The target was an ArsR family transcriptional regulator.

Target sequence: MIVVPDKTMKLKYSIIGAGSRILKELDTPQTVSSLWEKVRHSDEVGTFDKYVLILDFLYALGLIEFKEGLLKKVNKNDKEGQMR

Starting nanobody, numbered sequentially along the chain: QVQLQESGGGLVQPGGSLRLSCAASGSTESIKSIGWYRQVPGKERELVATIIGEDIKVFADSARGRFTISRGNAKNTVYLQMNNLKPEDTAVYYCWSRVIGDTIIETWGQGTQVTVSS

A model of the two together, with the target as the first chain:
């Protein structure tokens, strides 16, 4: 078994918390720039570089997608969901 | 504009190892994440592993504990070390990168075949 090794464990926890904030702002699809303007003053997000890391982390987890120029939350409730 | 070139695929027996390489060229300073997806015929591409930013690594559950991902010295090359390979790891492996700016640009390599056959 391999533990994901790195000194960035505290950064991962920070990104998870900030990711929740980002998902909350993604109730409607929007551009990278539009979402940035909504969250850029949050202490949780801080800088554009961290914002991008948060987005890539959410994408890697399958929680967001980028389609037709817009960031979107991925809906995964397949009982009532008709995504896909 | 980014270009990606994969190498290192091939045929291997179960339990064996392979190391895939991905060389990025072009406007590589803008790359925020780079990594690997794989595709089994008839299925959608799925994440294997990615490096986000400098050194945040994310692995699919199927890869965790068996695969590692790393950058080369120049950070324009990414390696996927695959150990203890199983037949279900058989797929086309794609290098993938994302540039995030005013928009999001994704780049895919041409793919390299990995076949794990008993």
């Amino acid at each position: 078994m391999i533990v994901v090794p790195d000194k960035t464990m505290k950064l991962k926890y920070s990104i998870i918390g900030a990711g929740s904030r980002i998902l909350k702002e993604l109730d409607t699809p929007q551009t990278v720039s539009s979402l940035w303007e909504k969250v850029r003053h949050s202490d949780e997000v801080g800088t554009f570089d961290k914002y991008v890391l948060i987005l890539d982390f959410l994408y890697a987890l399958g929680l967001i997608e980028f389609k037709e120029g817009l960031l979107k939350k991925v809906n995964k409730n397949d009982k009532e969901g008709q995504m896909r | 504009q980014v270009q990606l070139q994969e190498s290192g695929g091939g045929l291997v027996q179960p339990g064996g190892s392979l190391r895939l390489s991905c060389a990025a060229s072009g406007s590589t300073e803008s790359i925020k994440s780079i990594g690997w997806y794989r595709q089994v015929p008839g299925k959608e591409r799925e994440l294997v592993a990615t490096i986000i930013g400098e050194d945040i690594k994310v692995f699919a559950d199927s890869a965790r504990g068996r695969f590692t991902i790393s950058r080369g010295n120049a950070k324009n090359t990414v390696y996927l070390q695959m150990n203890n390979l199983k037949p279900e790891d058989t797929a086309v492996y794609y290098c993938w990168s994302r540039v995030i700016g005013d928009t999001i640009i994704e780049t895919w390599g041409q793919g390299t075949q990995v076949t794990v056959s008993s």

All structures and binding outcomes described here came from computation, and none was measured.

The first variant carried S33->K in the binder's CDR1. What the serine touched was unknown, since the starting design could not be placed reliably on the target. Predicted affinity fell. The lysine variant had no dependable pose either, so no contact could explain the decline, and the starting design remained the template.

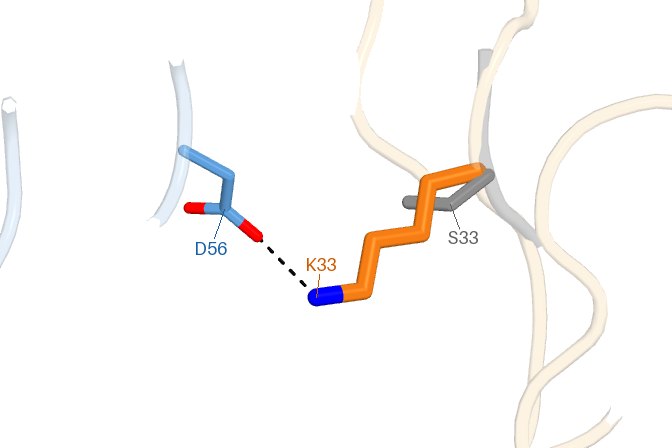
The swap S33->K near target D56, with the old binder laid onto the new pose; in the close-ups the old side chain is gray, the new one orange and the target's residues blue. The close-ups each come from a single predicted structure, whose polar contacts are dashed; the text goes by what most predictions agree on, which may be fewer bonds.

In CDR2, I52->L replaced another residue whose partners were unknown. The predicted effect was negligible, and the swap was not kept. With the binding mode still unresolved, this said little about which side chain the position preferred.

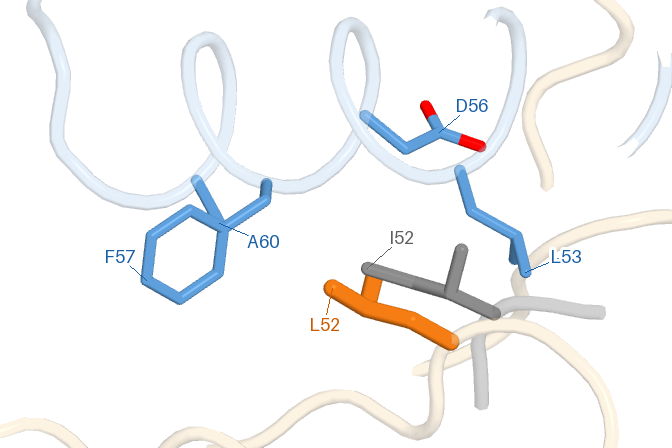
The swap I52->L, with target L53, D56, F57 and A60.

The swap I104->W enlarged a CDR3 residue that likewise had no established contacts. The modelled interaction got stronger, and this variant became the template. A credible pose now emerged, with the tryptophan lying against target Y59, F66 and L71. Its broad ring probably helped settle the binder by covering this aromatic and aliphatic patch.

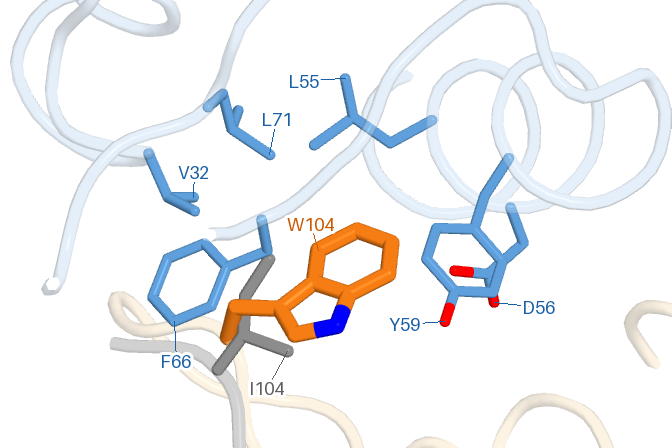
The swap I104->W, with target V32, L55, Y59, F66 and L71.

In that pose, binder K32 of CDR1 rested against target V52 and L53. The swap K32->S was favored by the calculation and joined the template. The serine formed a hydrogen bond to target D56, while binder S33 lost its own bond to that residue. Framework L47 reached target A60, and binder R98 replaced W96 against target Y59. A short hydroxyl side chain plausibly suited this spot better than a long, charged one pressed against hydrophobic residues.

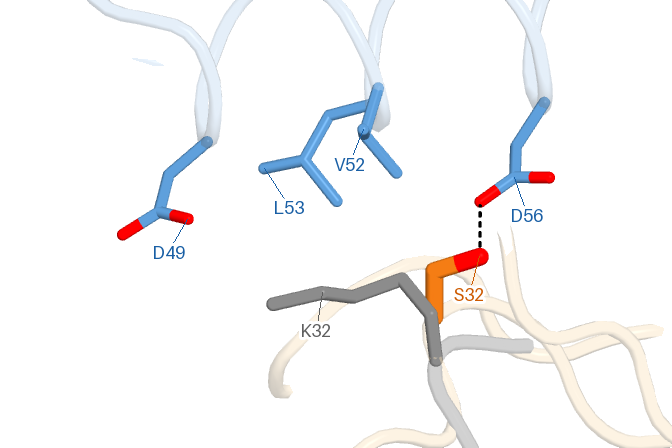
The swap K32->S, with target V52, L53 and D56.

Two CDR2 swaps came together in G53->Y and I56->M. The glycine had only grazed target L53, and the isoleucine had leaned on target K12. Predicted affinity fell sharply, the pose became uncertain, and both swaps were discarded. A tyrosine may have been too bulky for a place occupied by glycine, but the methionine's share could not be separated.

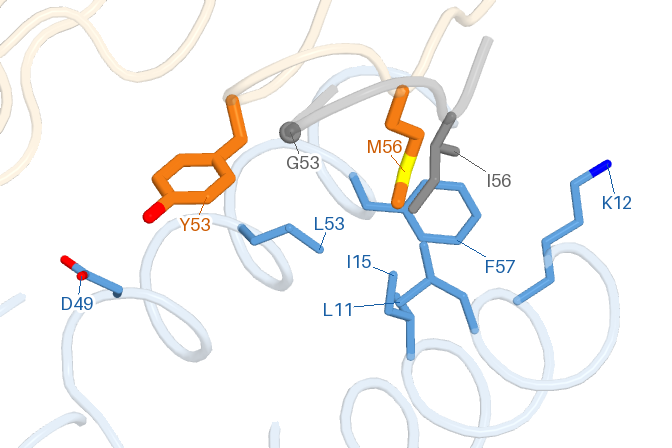
The swaps G53->Y and I56->M, with target L11, K12, I15 and L53.

Binder R98, in CDR3, formed a salt bridge with target D56 and lay against target Y59. When R98->G removed that side chain, the modelled interaction became far weaker and no reliable pose remained. Glycine could neither pair with the carboxylate nor cover the ring, and it may also have loosened the loop. The template kept its arginine.

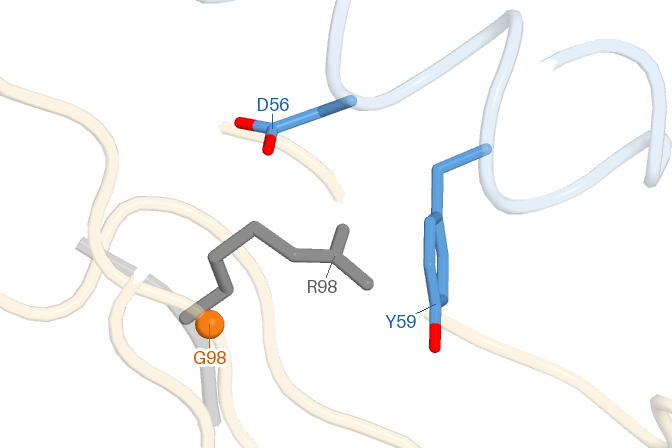
The swap R98->G, with target D56 and Y59.

The reversal W104->I was tried next, at a point when the tryptophan touched target V32, L55, Y59, F66 and L71. Predicted affinity stayed about level, and the template retained W104. The isoleucine held on to only V32 and F66. The ring's earlier advantage therefore seemed to depend on context: with binder S32 in place, a smaller hydrophobic residue was apparently enough.

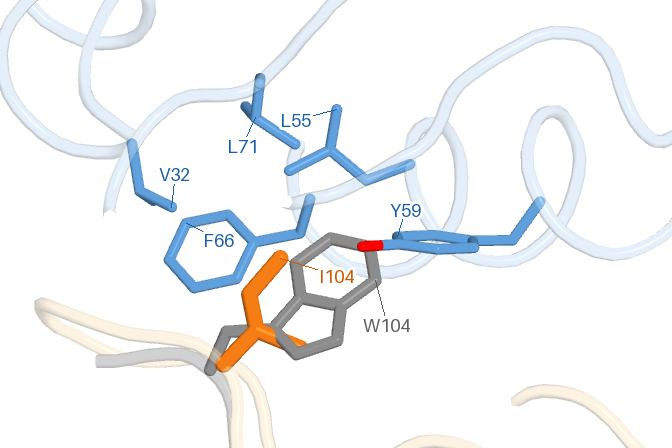
The swap W104->I, with target V32, L55, Y59, F66 and L71.

Binder I52 had by now been located against target L53, D56 and F57. The swap I52->R was strongly disfavored by the calculation and was dropped. No trustworthy pose was found. Although the acidic D56 lay nearby, a long, charged side chain was probably a poor fit between the leucine and the phenylalanine.

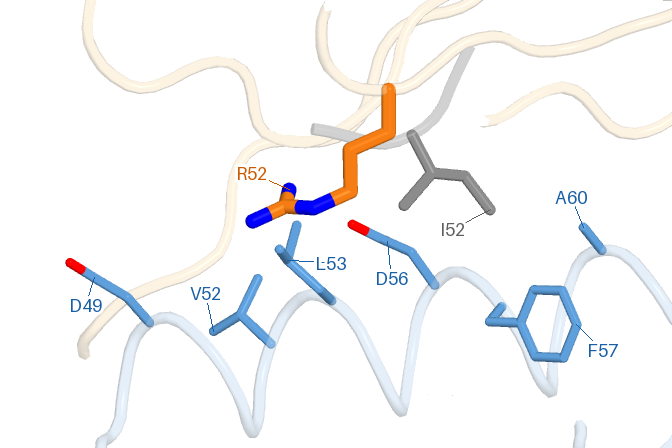
The swap I52->R, with the variant laid onto the earlier design's pose beside target L53, D56 and F57.

Another variant combined S32->N with G101->A in CDR3. The serine had been hydrogen-bonded to target D56, and the glycine had brushed target V32 and F48. The predicted effect was negative, so neither swap was kept. The asparagine sat against target V52 without bonding to D56, and the alanine barely reached F48. Binder S33 regained its bond to D56, and binder W96 returned to target Y59. Losing the serine's bond may have mattered, though the two swaps were not tested apart.

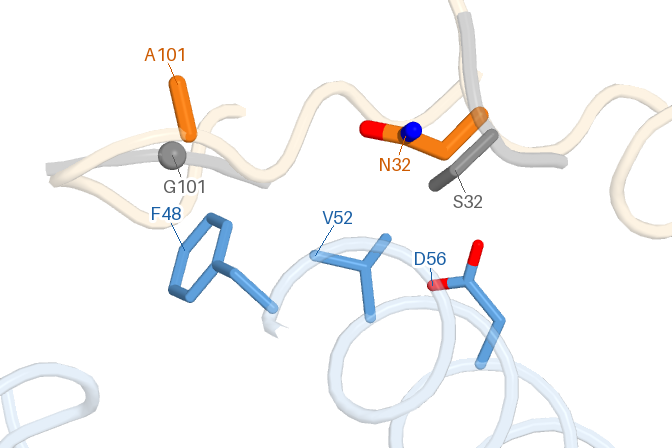
The swaps S32->N and G101->A, with target F48, V52 and D56.

In CDR2, D55->T replaced an aspartate that was hydrogen-bonded to target T8. The modelled interaction was essentially unchanged, and the template stayed as it was. The threonine made only glancing contact with target T8 and L11, suggesting that the original bond contributed little, as is common for polar contacts that compete with water.

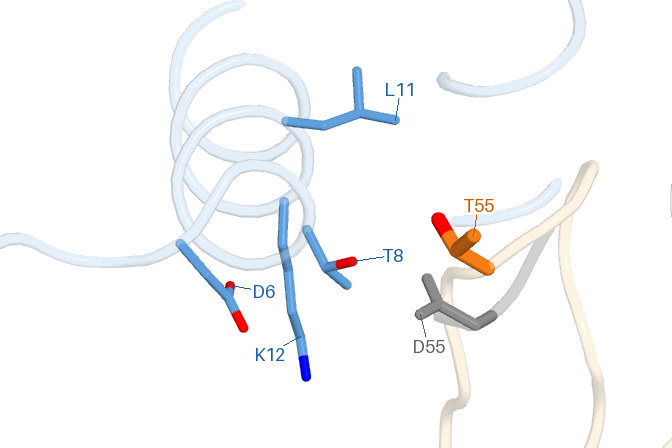
The swap D55->T, with target T8 and L11.

The pair I52->T and W104->I altered two hydrophobic contacts, the first with target L53, D56 and F57 and the second with the patch around target Y59 and F66. Together they were expected to reduce affinity greatly, and they were rejected. The binder no longer had a well-defined pose. Because W104->I alone had been neutral on this template, suspicion fell on the polar threonine, either by itself or combined with the thinner packing at binder position 104.

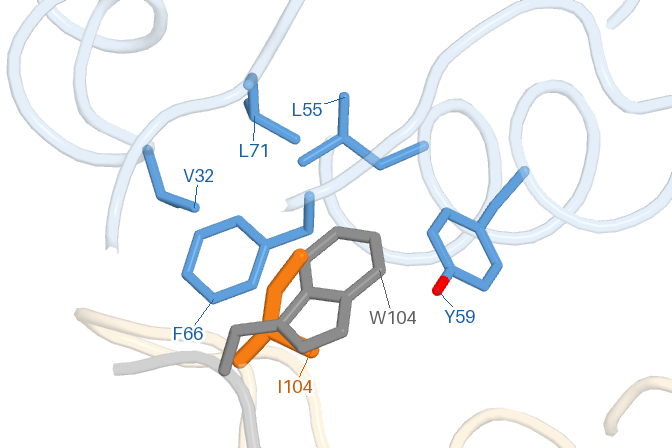
The swap W104->I in this paired variant, with target V32, Y59, F66 and L71.

With R98->Q, a neutral amide replaced the arginine that paired with target D56 and touched Y59. Predicted affinity dropped, and the arginine stayed. The glutamine still hydrogen-bonded to D56 and lay against Y59, and binder S33 and W96 picked up contacts with those residues, respectively. Since the pose survived here but not with glycine, the side chain's reach and hydrogen bonding seemed to supply part of the benefit, and its positive charge a further part.

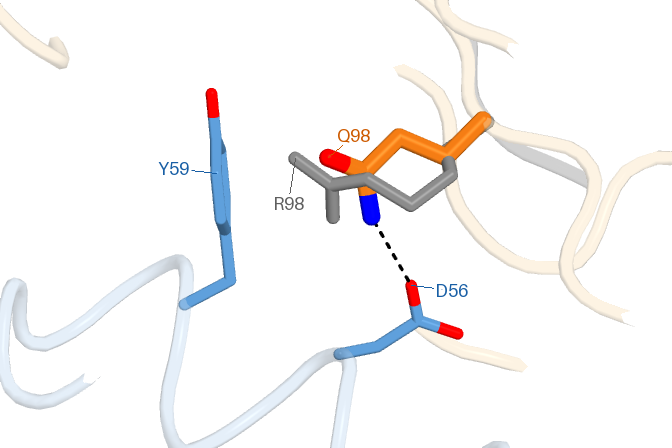
The swap R98->Q, with target D56 and Y59.

The swaps D55->R and R98->I changed both the residue bonded to target T8 and the one paired with target D56. The calculation heavily disfavored the combination, which gave no dependable pose and was set aside. Loss of the salt bridge was a likely contributor, given the other swaps at binder position 98, but the new arginine in CDR2 may have added a cost of its own.

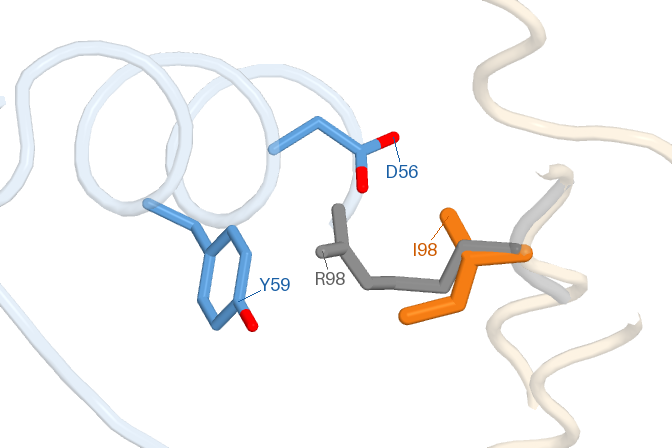
The swap R98->I, with the variant laid onto the earlier design's pose beside target D56 and Y59.

The swap I52->L was then repeated on the current template, where the isoleucine contacted target L53, D56 and F57. The modelled interaction got weaker, and the leucine was not adopted. It kept D56 and F57 but lost L53, which binder I56 took up, while framework L47 left target A60. The two isomers branch at different carbons, so shape probably mattered here, a preference that the unsettled starting design could have masked.

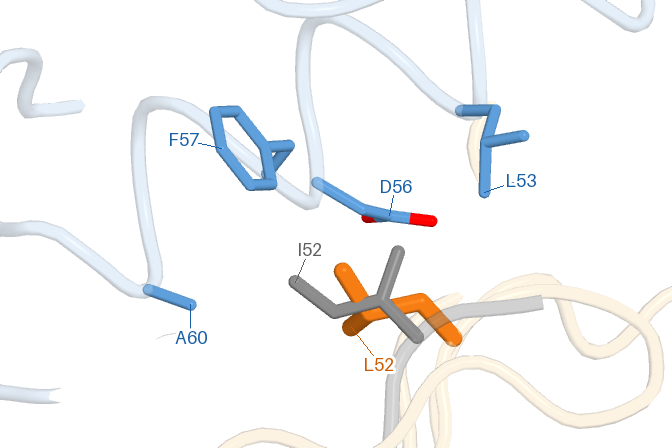
The swap I52->L on the later template, with target L53, D56, F57 and A60.

Binder G53, which scarcely touched target L53, was changed alone in G53->N. The predicted effect was negative, leaving the template unchanged. The asparagine made no closer contact with L53, and the pose shifted: binder I56 met target T8, binder R98 packed against target D56, and the backbone of binder D102 bonded to target S33. These additions did not explain the decline. Glycine may have allowed a loop shape or close approach that larger residues hindered.

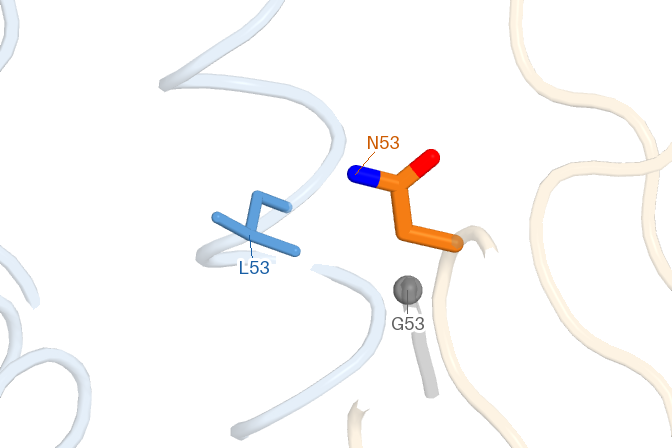
The swap G53->N, with target L53.

In CDR3, V99->A was combined with G101->S. The valine had made no consistent target contact, and the glycine had skimmed target V32 and F48. Predicted affinity rose greatly, and the variant became the template. The new residues touched the target only lightly, A99 at V52 and S101 at V32, F48 and V52. Around them, binder S33 bonded to target D56, W96 returned to target Y59, and R98 shifted its packing from Y59 to D56, while binder I100 and W104 left target L55. The S33 and W96 contacts had also appeared in disfavored variants, so they could not alone account for the gain. A better-seated loop was a plausible cause, and neither swap could be credited separately.

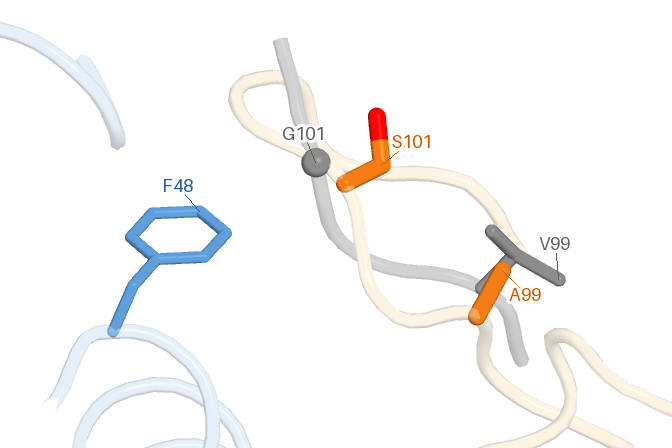
The swaps V99->A and G101->S, with target F48.

On this template, S32->F was paired with W104->I. The serine had bonded to target D56, and the tryptophan had covered target V32, Y59, F66 and L71. The modelled interaction weakened drastically, no reliable pose remained, and both swaps were abandoned. A bulky ring unable to hydrogen-bond to D56 was the likelier culprit, although W104->I had been neutral only on the previous template.

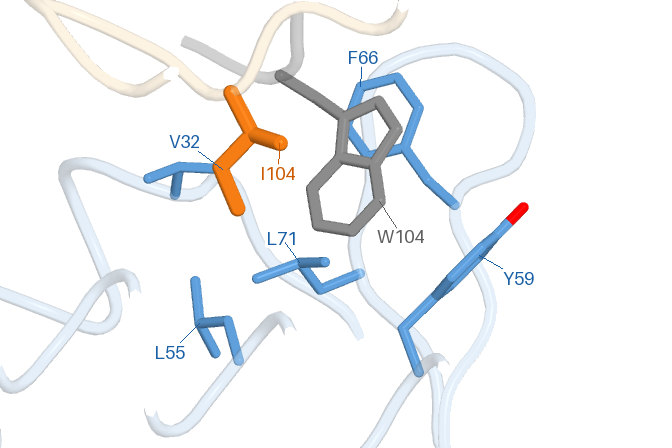
The swap W104->I, with this variant laid onto the earlier design's pose beside target V32, Y59, F66 and L71.

The swap T103->Y enlarged a CDR3 residue in faint contact with target V32. The calculation showed no clear preference, and the threonine was retained. The tyrosine also barely met V32, suggesting a peripheral position where extra bulk found little to cover.

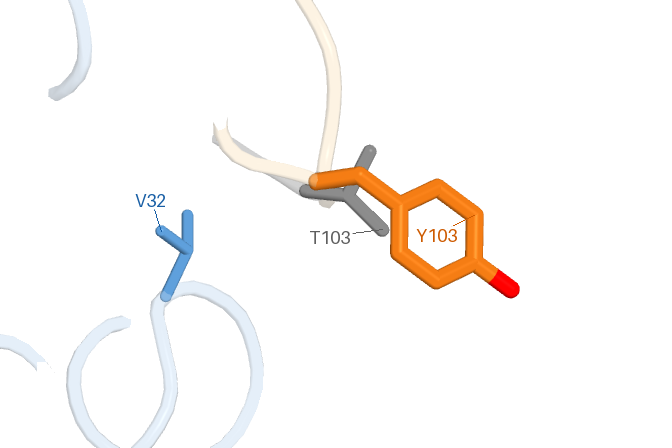
The swap T103->Y, with target V32.

The swap I52->V shortened the binder side chain lying against target L53, D56 and F57. Predicted affinity held roughly steady, and the template kept isoleucine. The valine preserved the contacts with L53 and D56, while binder I56 took over F57. Valine shares isoleucine's branching next to the backbone and, unlike threonine, is wholly nonpolar, which may explain why it was tolerated.

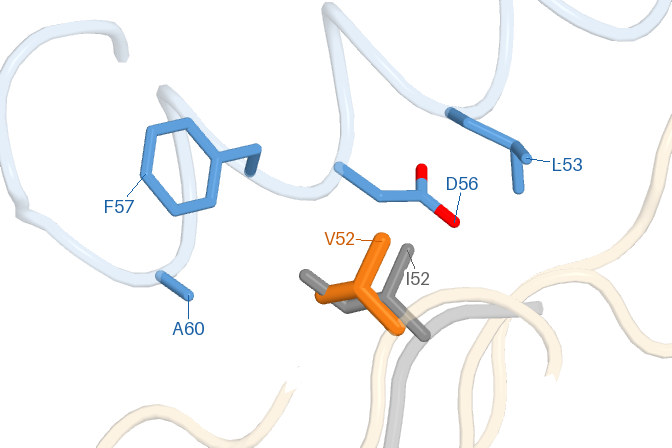
The swap I52->V, with target L53, D56, F57 and A60.

The best design overall carried K32->S, V99->A, G101->S and I104->W. It had a confidently modelled interface and a far higher predicted affinity than the start.

Final sequence: QVQLQESGGGLVQPGGSLRLSCAASGSTESISSIGWYRQVPGKERELVATIIGEDIKVFADSARGRFTISRGNAKNTVYLQMNNLKPEDTAVYYCWSRAISDTWIETWGQGTQVTVSS

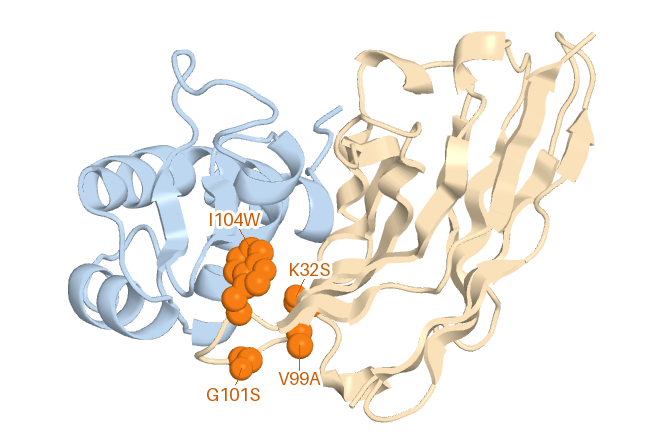
The whole final complex, with the target pale blue, the binder pale orange and the side chains that differ from the start shown as orange spheres.

Taken together, the predictions favored a binder that surrounded target D56 with polar partners: small hydroxyl side chains at binder positions 32 and 33, and an arginine at 98 for the salt bridge. Hydrophobic packing framed this center. Binder position 52 was best served by isoleucine or valine, facing the surface around target L53 and F57. Tryptophan at 104 covered target V32, Y59, F66 and L71, although isoleucine sufficed in one setting. In the final model, binder W96 also met target Y59, I100 lay on F48, D49 and V52, and L47 and V58 reached A60, but none of these binder positions was varied.

The calculations also favored glycine at binder position 53 and alanine and serine together at 99 and 101, while threonine at 55 or tyrosine at 103 made little difference. They argued against replacing R98, against leucine or arginine at 52, and against lysine at 32 or 33. Larger residues at 32 and a polar residue at 52 also looked unfavorable, though that evidence came partly or wholly from paired swaps.